# Refining a minibinder for slow myosin heavy chain 2

The target is slow myosin heavy chain 2 from Clupeocephala.

Target sequence: MSDAVMAEFGSAASFLRKSEKERLEAQTRPFDMKKECFVPDPEVEYVKASITSRDGDKVTVDTEFGKTLTFKEADVHPQNPPKFDKIEDMAMFTFLHEPAVLFNLKERYAAWMIYTYSGLFCVTVNPYKWLPVYDASVVKAYRGKKRTEAPPHIFSISDNAYQYMLQREPVCPDHVSHFSLTSL

Starting binder sequence: RRFRVSSEDFESVLELFKKRSPKPDPLFLLLKRAKSRGRVYALRAGGMRIVSFQLEPGFDVVVVGVIDQ

Here is the predicted structure of the unmutated complex.
């Protein structure tokens, strides 16, 4: 999977797909599938944690914020290995659950990759600003491609869906969103 | 403000999530939680089904599906 495939997207490339360097670096990150998990949190829904012990159906973890807590096993969810970081289609996760979806969207959005597939759906996180992925030249590059031949983009769902979202008057005057929450 | 989506539109969007799998879809579970908080908007337009919801402050999500592709 080379950066040459992304050349046709110009300056938008980094807003559509993580770099090859980032992909390779994730492969060397320490990861123990038996220990790395998500646990519930009352403020942020889920936090990353590592399992330290088990006693029956109770699991003790150390959270990424330094707390030691105990949960029922049913409330503890495994993390996906680093090769799934910022995955483009969440239907392809090994462990498909709420925390995996939430964290994937957050991590992609932190990198300004606002589009993510989830099976038949395209999920957009509204950036409330213009991004290069809205450029007509980028949209044209998607024409005629199968959705597996390019990074996630709302135009891959259908040209009609894209045109309809543009006509719904984005919340930002500089066309930063395909939808406005207010206009819905 | 310009549009208020009906409960019929919301139910139509839920049907797309249900067609995906007999088990609960994580997006559907997140959507249900957002609905209990009163921050969900839904729309039908032709073959499109669109739902907007807020997962947390500053994290606004739009999910788009097409029925007849």

All structures and binding outcomes here are computational predictions, not laboratory measurements.

## 1. E56W and V61Q

The binder's Glu56, on strand 3, forms a salt bridge with target Lys106, while Val61, on strand 4, grazes target Val123, Thr124 and Val125. The model says these replacements greatly weaken the interface, so the starting design remains the current lead.

Trp56 lies against target Leu102, Leu105 and Lys106, and Gln61 hydrogen-bonds to target Asn126 and Tyr128. The shifted binder gains backbone hydrogen bonds, but losing the salt bridge and some packing by its Leu55 and Phe59 may outweigh them.

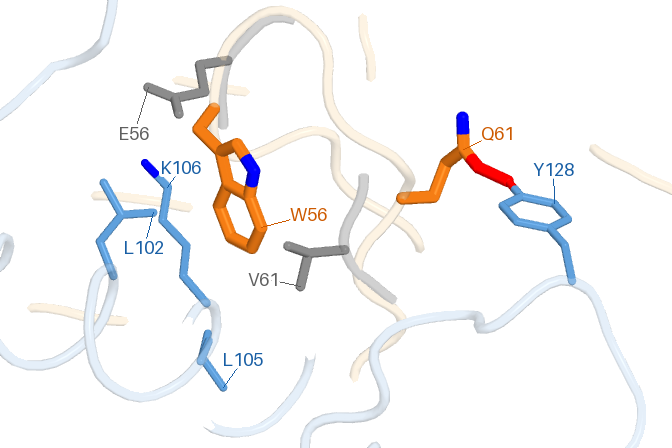
E56W and V61Q near target Leu102, Leu105, Lys106 and Tyr128, with the old binder overlaid on the new pose (old side chains gray, new orange, target residues blue). These views use one predicted model apiece and draw its polar contacts as dashes; the text follows the consensus of the predictions, so the two can differ.

## 2. V62T and V64A

On binder strand 4, Val62 and Val64 make backbone hydrogen bonds to target Thr124 and Cys122, respectively. Val62 also touches target Phe179, and Val64 target Ile154 and Met165. With both replacements, predicted binding improves, and this variant becomes the current lead.

Thr62 and Ala64 keep the backbone bonds but give up that packing. The strand may settle more comfortably with less hydrophobic bulk, though neither replacement can be credited alone.

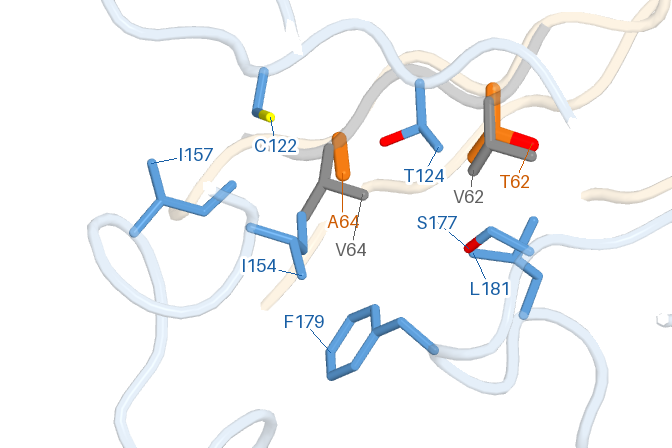
V62T and V64A among target Cys122, Thr124, Ile154 and Phe179.

## 3. L29S

Leu29, on binder helix 2, only brushes target Glu98. L29S is predicted to make a tighter binder and is carried forward.

Ser29 hydrogen-bonds to Glu98. A small hydroxyl group probably suits this carboxylate better than a hydrocarbon side chain does.

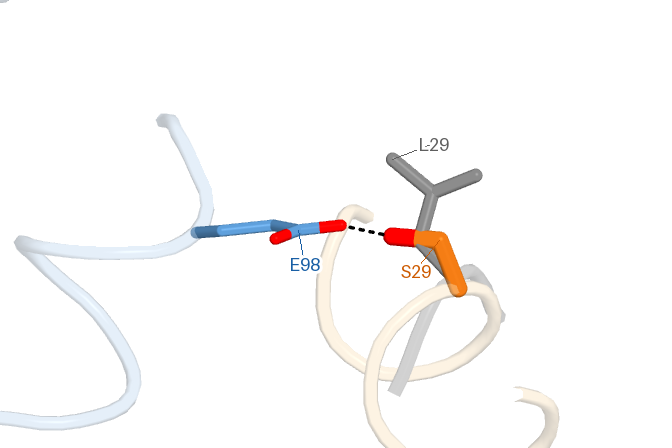
L29S beside target Glu98.

## 4. L55A and E56D

On binder strand 3, Leu55 has marginal contact with target Leu102, and Glu56 pairs with target Lys106. Edited this way, the binder is expected to bind about as strongly, so the current lead stays.

Ala55 still skims Leu102, and Asp56 preserves the salt bridge. This suggests that charge matters more than reach at position 56.

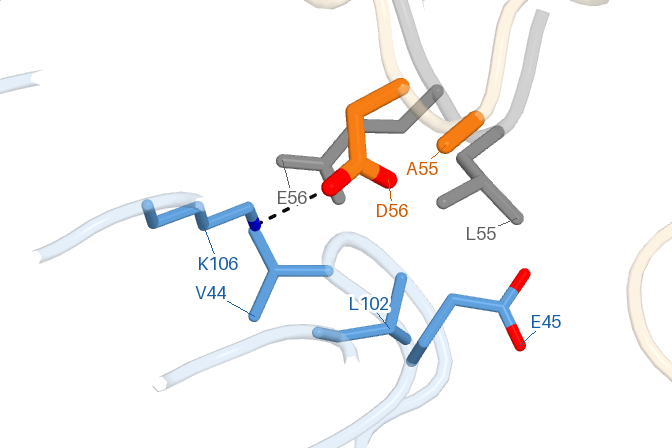
L55A and E56D near target Leu102 and Lys106, with the old binder overlaid on the new pose.

## 5. F59W

Phe59, on binder strand 4, nestles against target Leu105, Lys106, Tyr109 and Val125. The model says F59W leaves the interface about as strong, and the replacement is not kept.

Trp59 touches the same residues. This patch apparently accepts a larger aromatic side chain without rewarding it.

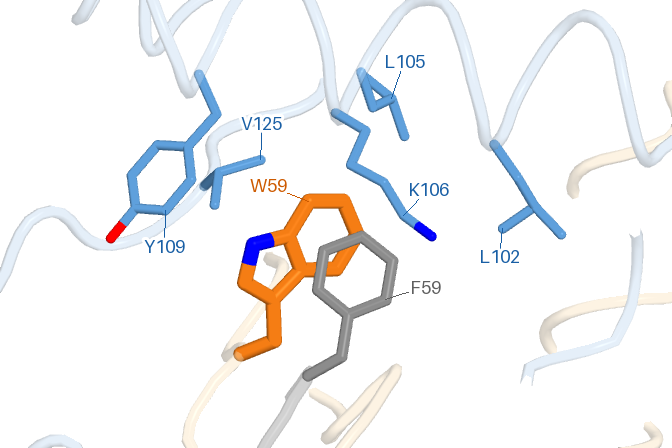
F59W among target Leu102, Leu105, Lys106, Tyr109 and Val125.

## 6. A64P and Q69Y

The backbone of binder Ala64 bonds to target Cys122, whereas Gln69, at the binder's C-terminus, has no stable target partner. With these replacements, predicted binding weakens, and the current lead stands.

Pro64 rests against target Cys122 and Ile154 but loses the hydrogen bond, and Tyr69 stays unengaged. Proline lacks an amide hydrogen, so disrupted strand pairing is the likelier cause.

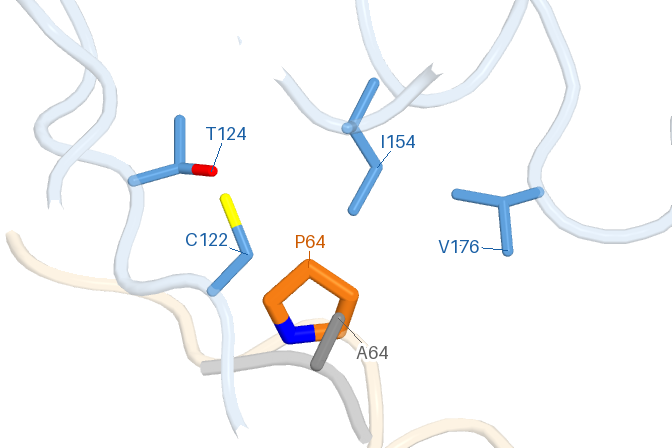
A64P near target Cys122, Thr124 and Ile154.

## 7. F3Y

Phe3, on binder strand 1, makes no lasting target contact in the current lead. F3Y is predicted to make the binder neither tighter nor looser and is not retained.

Tyr3 finds no partner either, so its added hydroxyl presumably has little to contribute.

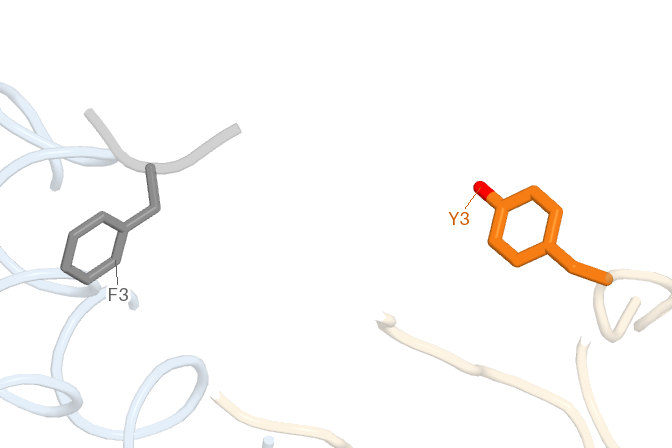
F3Y with the old binder overlaid on the new pose and no target residue near enough to draw.

## 8. F59L and D60E

Binder Phe59 covers the patch around target Leu105. Its neighbor Asp60 pairs with the backbone of target Asn126 and both hydrogen-bonds to and leans on target Tyr128. This variant is expected to bind less strongly and is set aside.

Leu59 no longer reaches Leu105. Glu60 keeps the backbone bond and adds another hydrogen bond to Asn126, but loses Tyr128. Either loss could account for the decline.

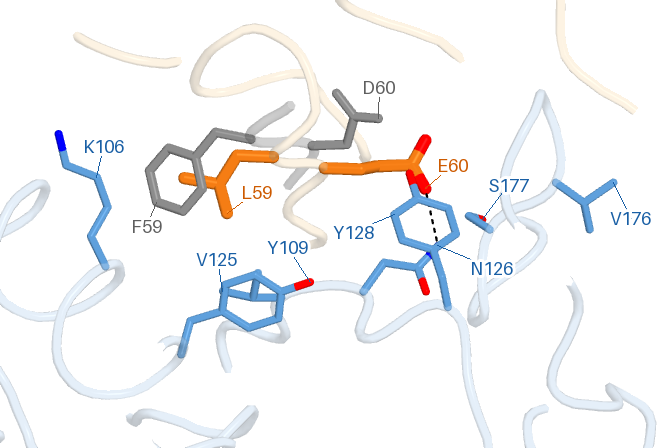
F59L and D60E near target Lys106, Tyr109, Val125, Asn126 and Tyr128.

## 9. F17I and D25N

Phe17, on binder helix 1, touches target Phe121, and Asp25, in a binder loop, hydrogen-bonds to target Ser118. The model says these replacements weaken the interface, so neither is kept.

Ile17 and Asn25 retain those partners, which leaves the result without a direct explanation. Indirect effects may matter, since binder Phe28 loses target Phe121 and binder Leu30 loses target Val101.

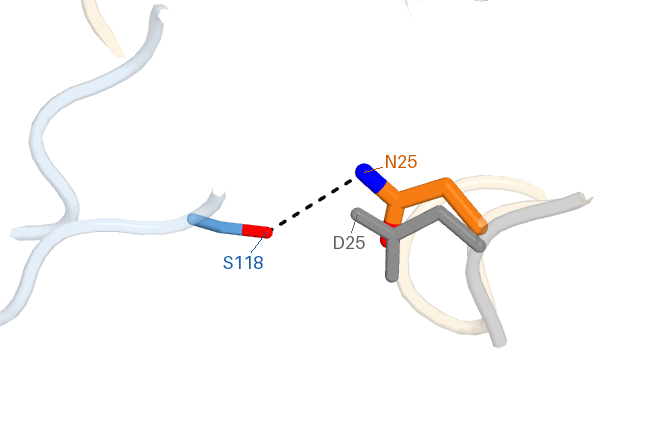
D25N beside target Ser118.

## 10. F17L and R33L

Binder Phe17 meets target Phe121, while Arg33, on helix 2, forms salt bridges with target Glu45 and Glu98. With these replacements, predicted binding weakens sharply, and the current lead is unchanged.

Leu17 still touches Phe121, but Leu33 merely grazes Glu45. Removing a positive charge from between two carboxylates is the likeliest cause, although F17L may contribute.

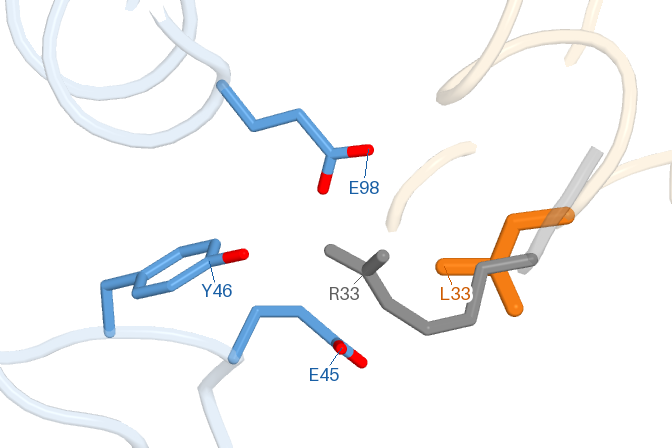
R33L near target Glu45, Tyr46 and Glu98.

## 11. F28H, E56Q and Q69M

Phe28, on binder helix 2, lies against target Phe121. Binder Glu56 pairs with target Lys106, and binder Gln69 has no regular partner. Together, the replacements are predicted to make a looser binder and are dropped.

Neither His28 nor Met69 holds a target contact. Gln56 trades the salt bridge for hydrogen bonds to target Glu45, Lys106 and the Val44 backbone. These may not make up for the lost charge pairing and aromatic packing.

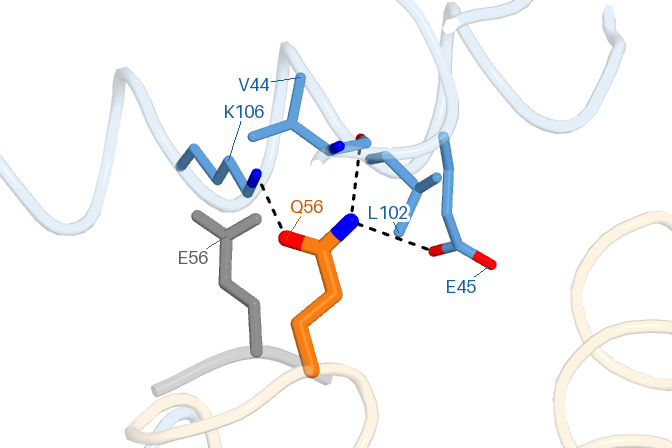
E56Q among target Val44, Glu45, Leu102 and Lys106.

## 12. L30N and V63Y

Leu30, on binder helix 2, sits against target Glu98, Val101 and Leu102, while Val63, on strand 4, touches target Phe121. So edited, the binder is expected to bind less strongly, and the current lead remains.

Asn30 exchanges its packing for a hydrogen bond to Glu98, and Tyr63 contacts target Phe121 and Val123. Meanwhile, binder Ser29 loses Glu98 and binder Phe28 loses Phe121. The new side chains may be displacing useful interactions.

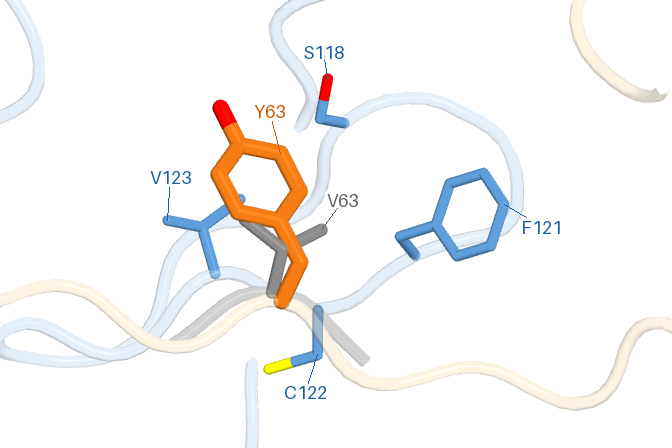
V63Y near target Ser118, Phe121, Cys122 and Val123.

## 13. D60L

Binder Asp60 engages both target Tyr128 and the backbone of target Asn126. The model says D60L weakens the interface, so aspartate stays.

Leu60 keeps the backbone bond and rests on Asn126, but loses Tyr128, as Glu60 does in variant 8. Aspartate's short, polar side chain appears well matched to that tyrosine.

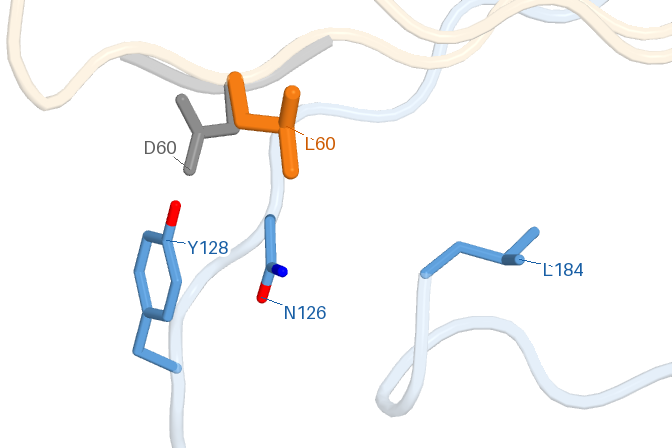
D60L near target Asn126, Tyr128 and Leu184.

## 14. T62P

Thr62, on binder strand 4, pairs with the backbone of target Thr124. With T62P, predicted binding weakens drastically, and the variant is discarded.

No reliable bound arrangement emerges, so the new contacts are unknown. Proline probably disrupts strand pairing through its constrained backbone and missing amide hydrogen.

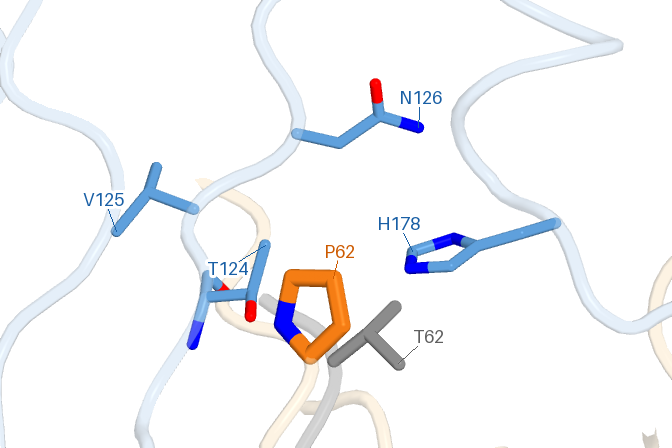
T62P with target Thr124, Val125, Asn126 and His178.

## 15. P26G and V61A

Pro26, on binder helix 2, fits against target Leu96, His97 and Glu98, while binder Val61 lightly touches target Val123, Thr124 and Val125. The pair is predicted to make a much looser binder and is not adopted.

Gly26 only skims the proline's former patch, and Ala61 settles against Val125. Binder Asp25 and Phe28 also lose their target partners. Glycine may cost both packing and helix rigidity, but its effect cannot be separated from that of V61A.

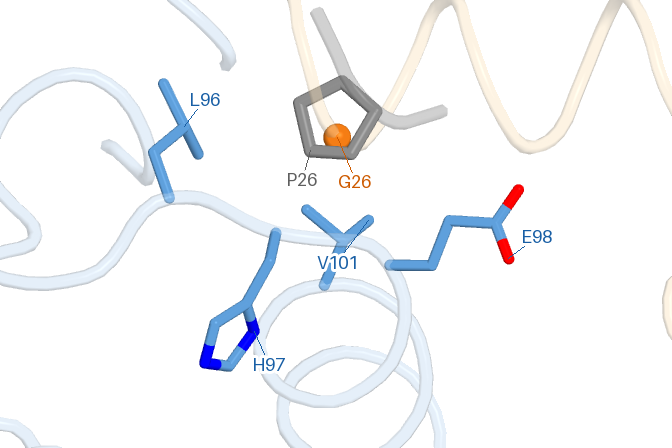
P26G near target Leu96, His97, Glu98 and Val101.

## 16. R1Q, K18E and M48L

The binder's N-terminal Arg1 and helix 1 residue Lys18 lack persistent target contacts, while Met48, on strand 3, touches target Ile157 and Ser158. This variant is expected to bind more strongly and becomes the current lead.

Leu48 lies against target Ser158, Asn160 and Ala161, and binder Val61 gains packing against target Val125. Gln1 and Glu18 remain unengaged. Leucine may fit this surface better, though the binder's altered charge could also contribute.

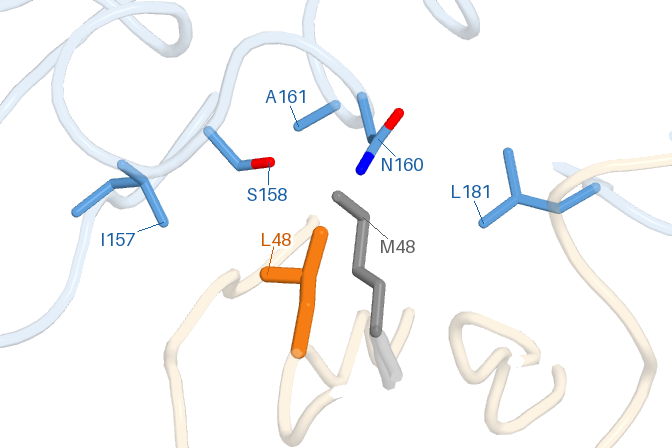
M48L among target Ile157, Ser158, Asn160 and Ala161.

## The resulting design

Variant 16 is the best design overall, carrying R1Q, K18E, L29S, M48L, V62T and A64 in place of the original valine (V64A). Its interface is modelled with confidence, and its predicted binding is far better than that of the starting design.

Final binder sequence: QRFRVSSEDFESVLELFEKRSPKPDPLFSLLKRAKSRGRVYALRAGGLRIVSFQLEPGFDVTVAGVIDQ

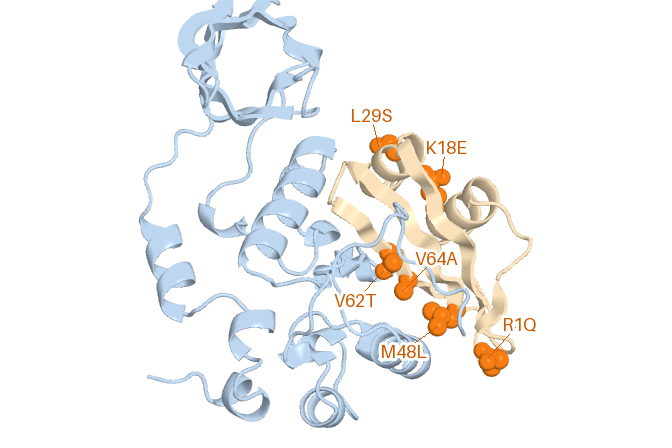
The final complex, with the target pale blue, the binder pale orange and side chains that differ from the start as orange spheres.

## What this target wants from a binder

The predictions favor a binder strand whose positions 60, 62 and 64 pair with the backbone of target Asn126, Thr124 and Cys122. Aspartate suits position 60, where it also engages target Tyr128, and threonine with alanine is preferred over two valines at 62 and 64. Phenylalanine or tryptophan at 59 covers the patch around target Leu105 and Tyr109.

Around that strand, they favor complementary polar groups: serine at 29 for target Glu98, arginine at 33 for target Glu45 and Glu98, and an acidic residue at 56 for target Lys106. The preferred design also packs Pro26 near target Leu96, Leu30 against target Val101, Phe17 and Phe28 against target Phe121, and Leu48 against target Ala161. Apart from Ser29, these surrounding preferences are inferred from combined replacements and are less certain.

The predictions argue against proline in the pairing strand, removing the salt bridges, and putting glycine or polar residues at the packing positions of helix 2.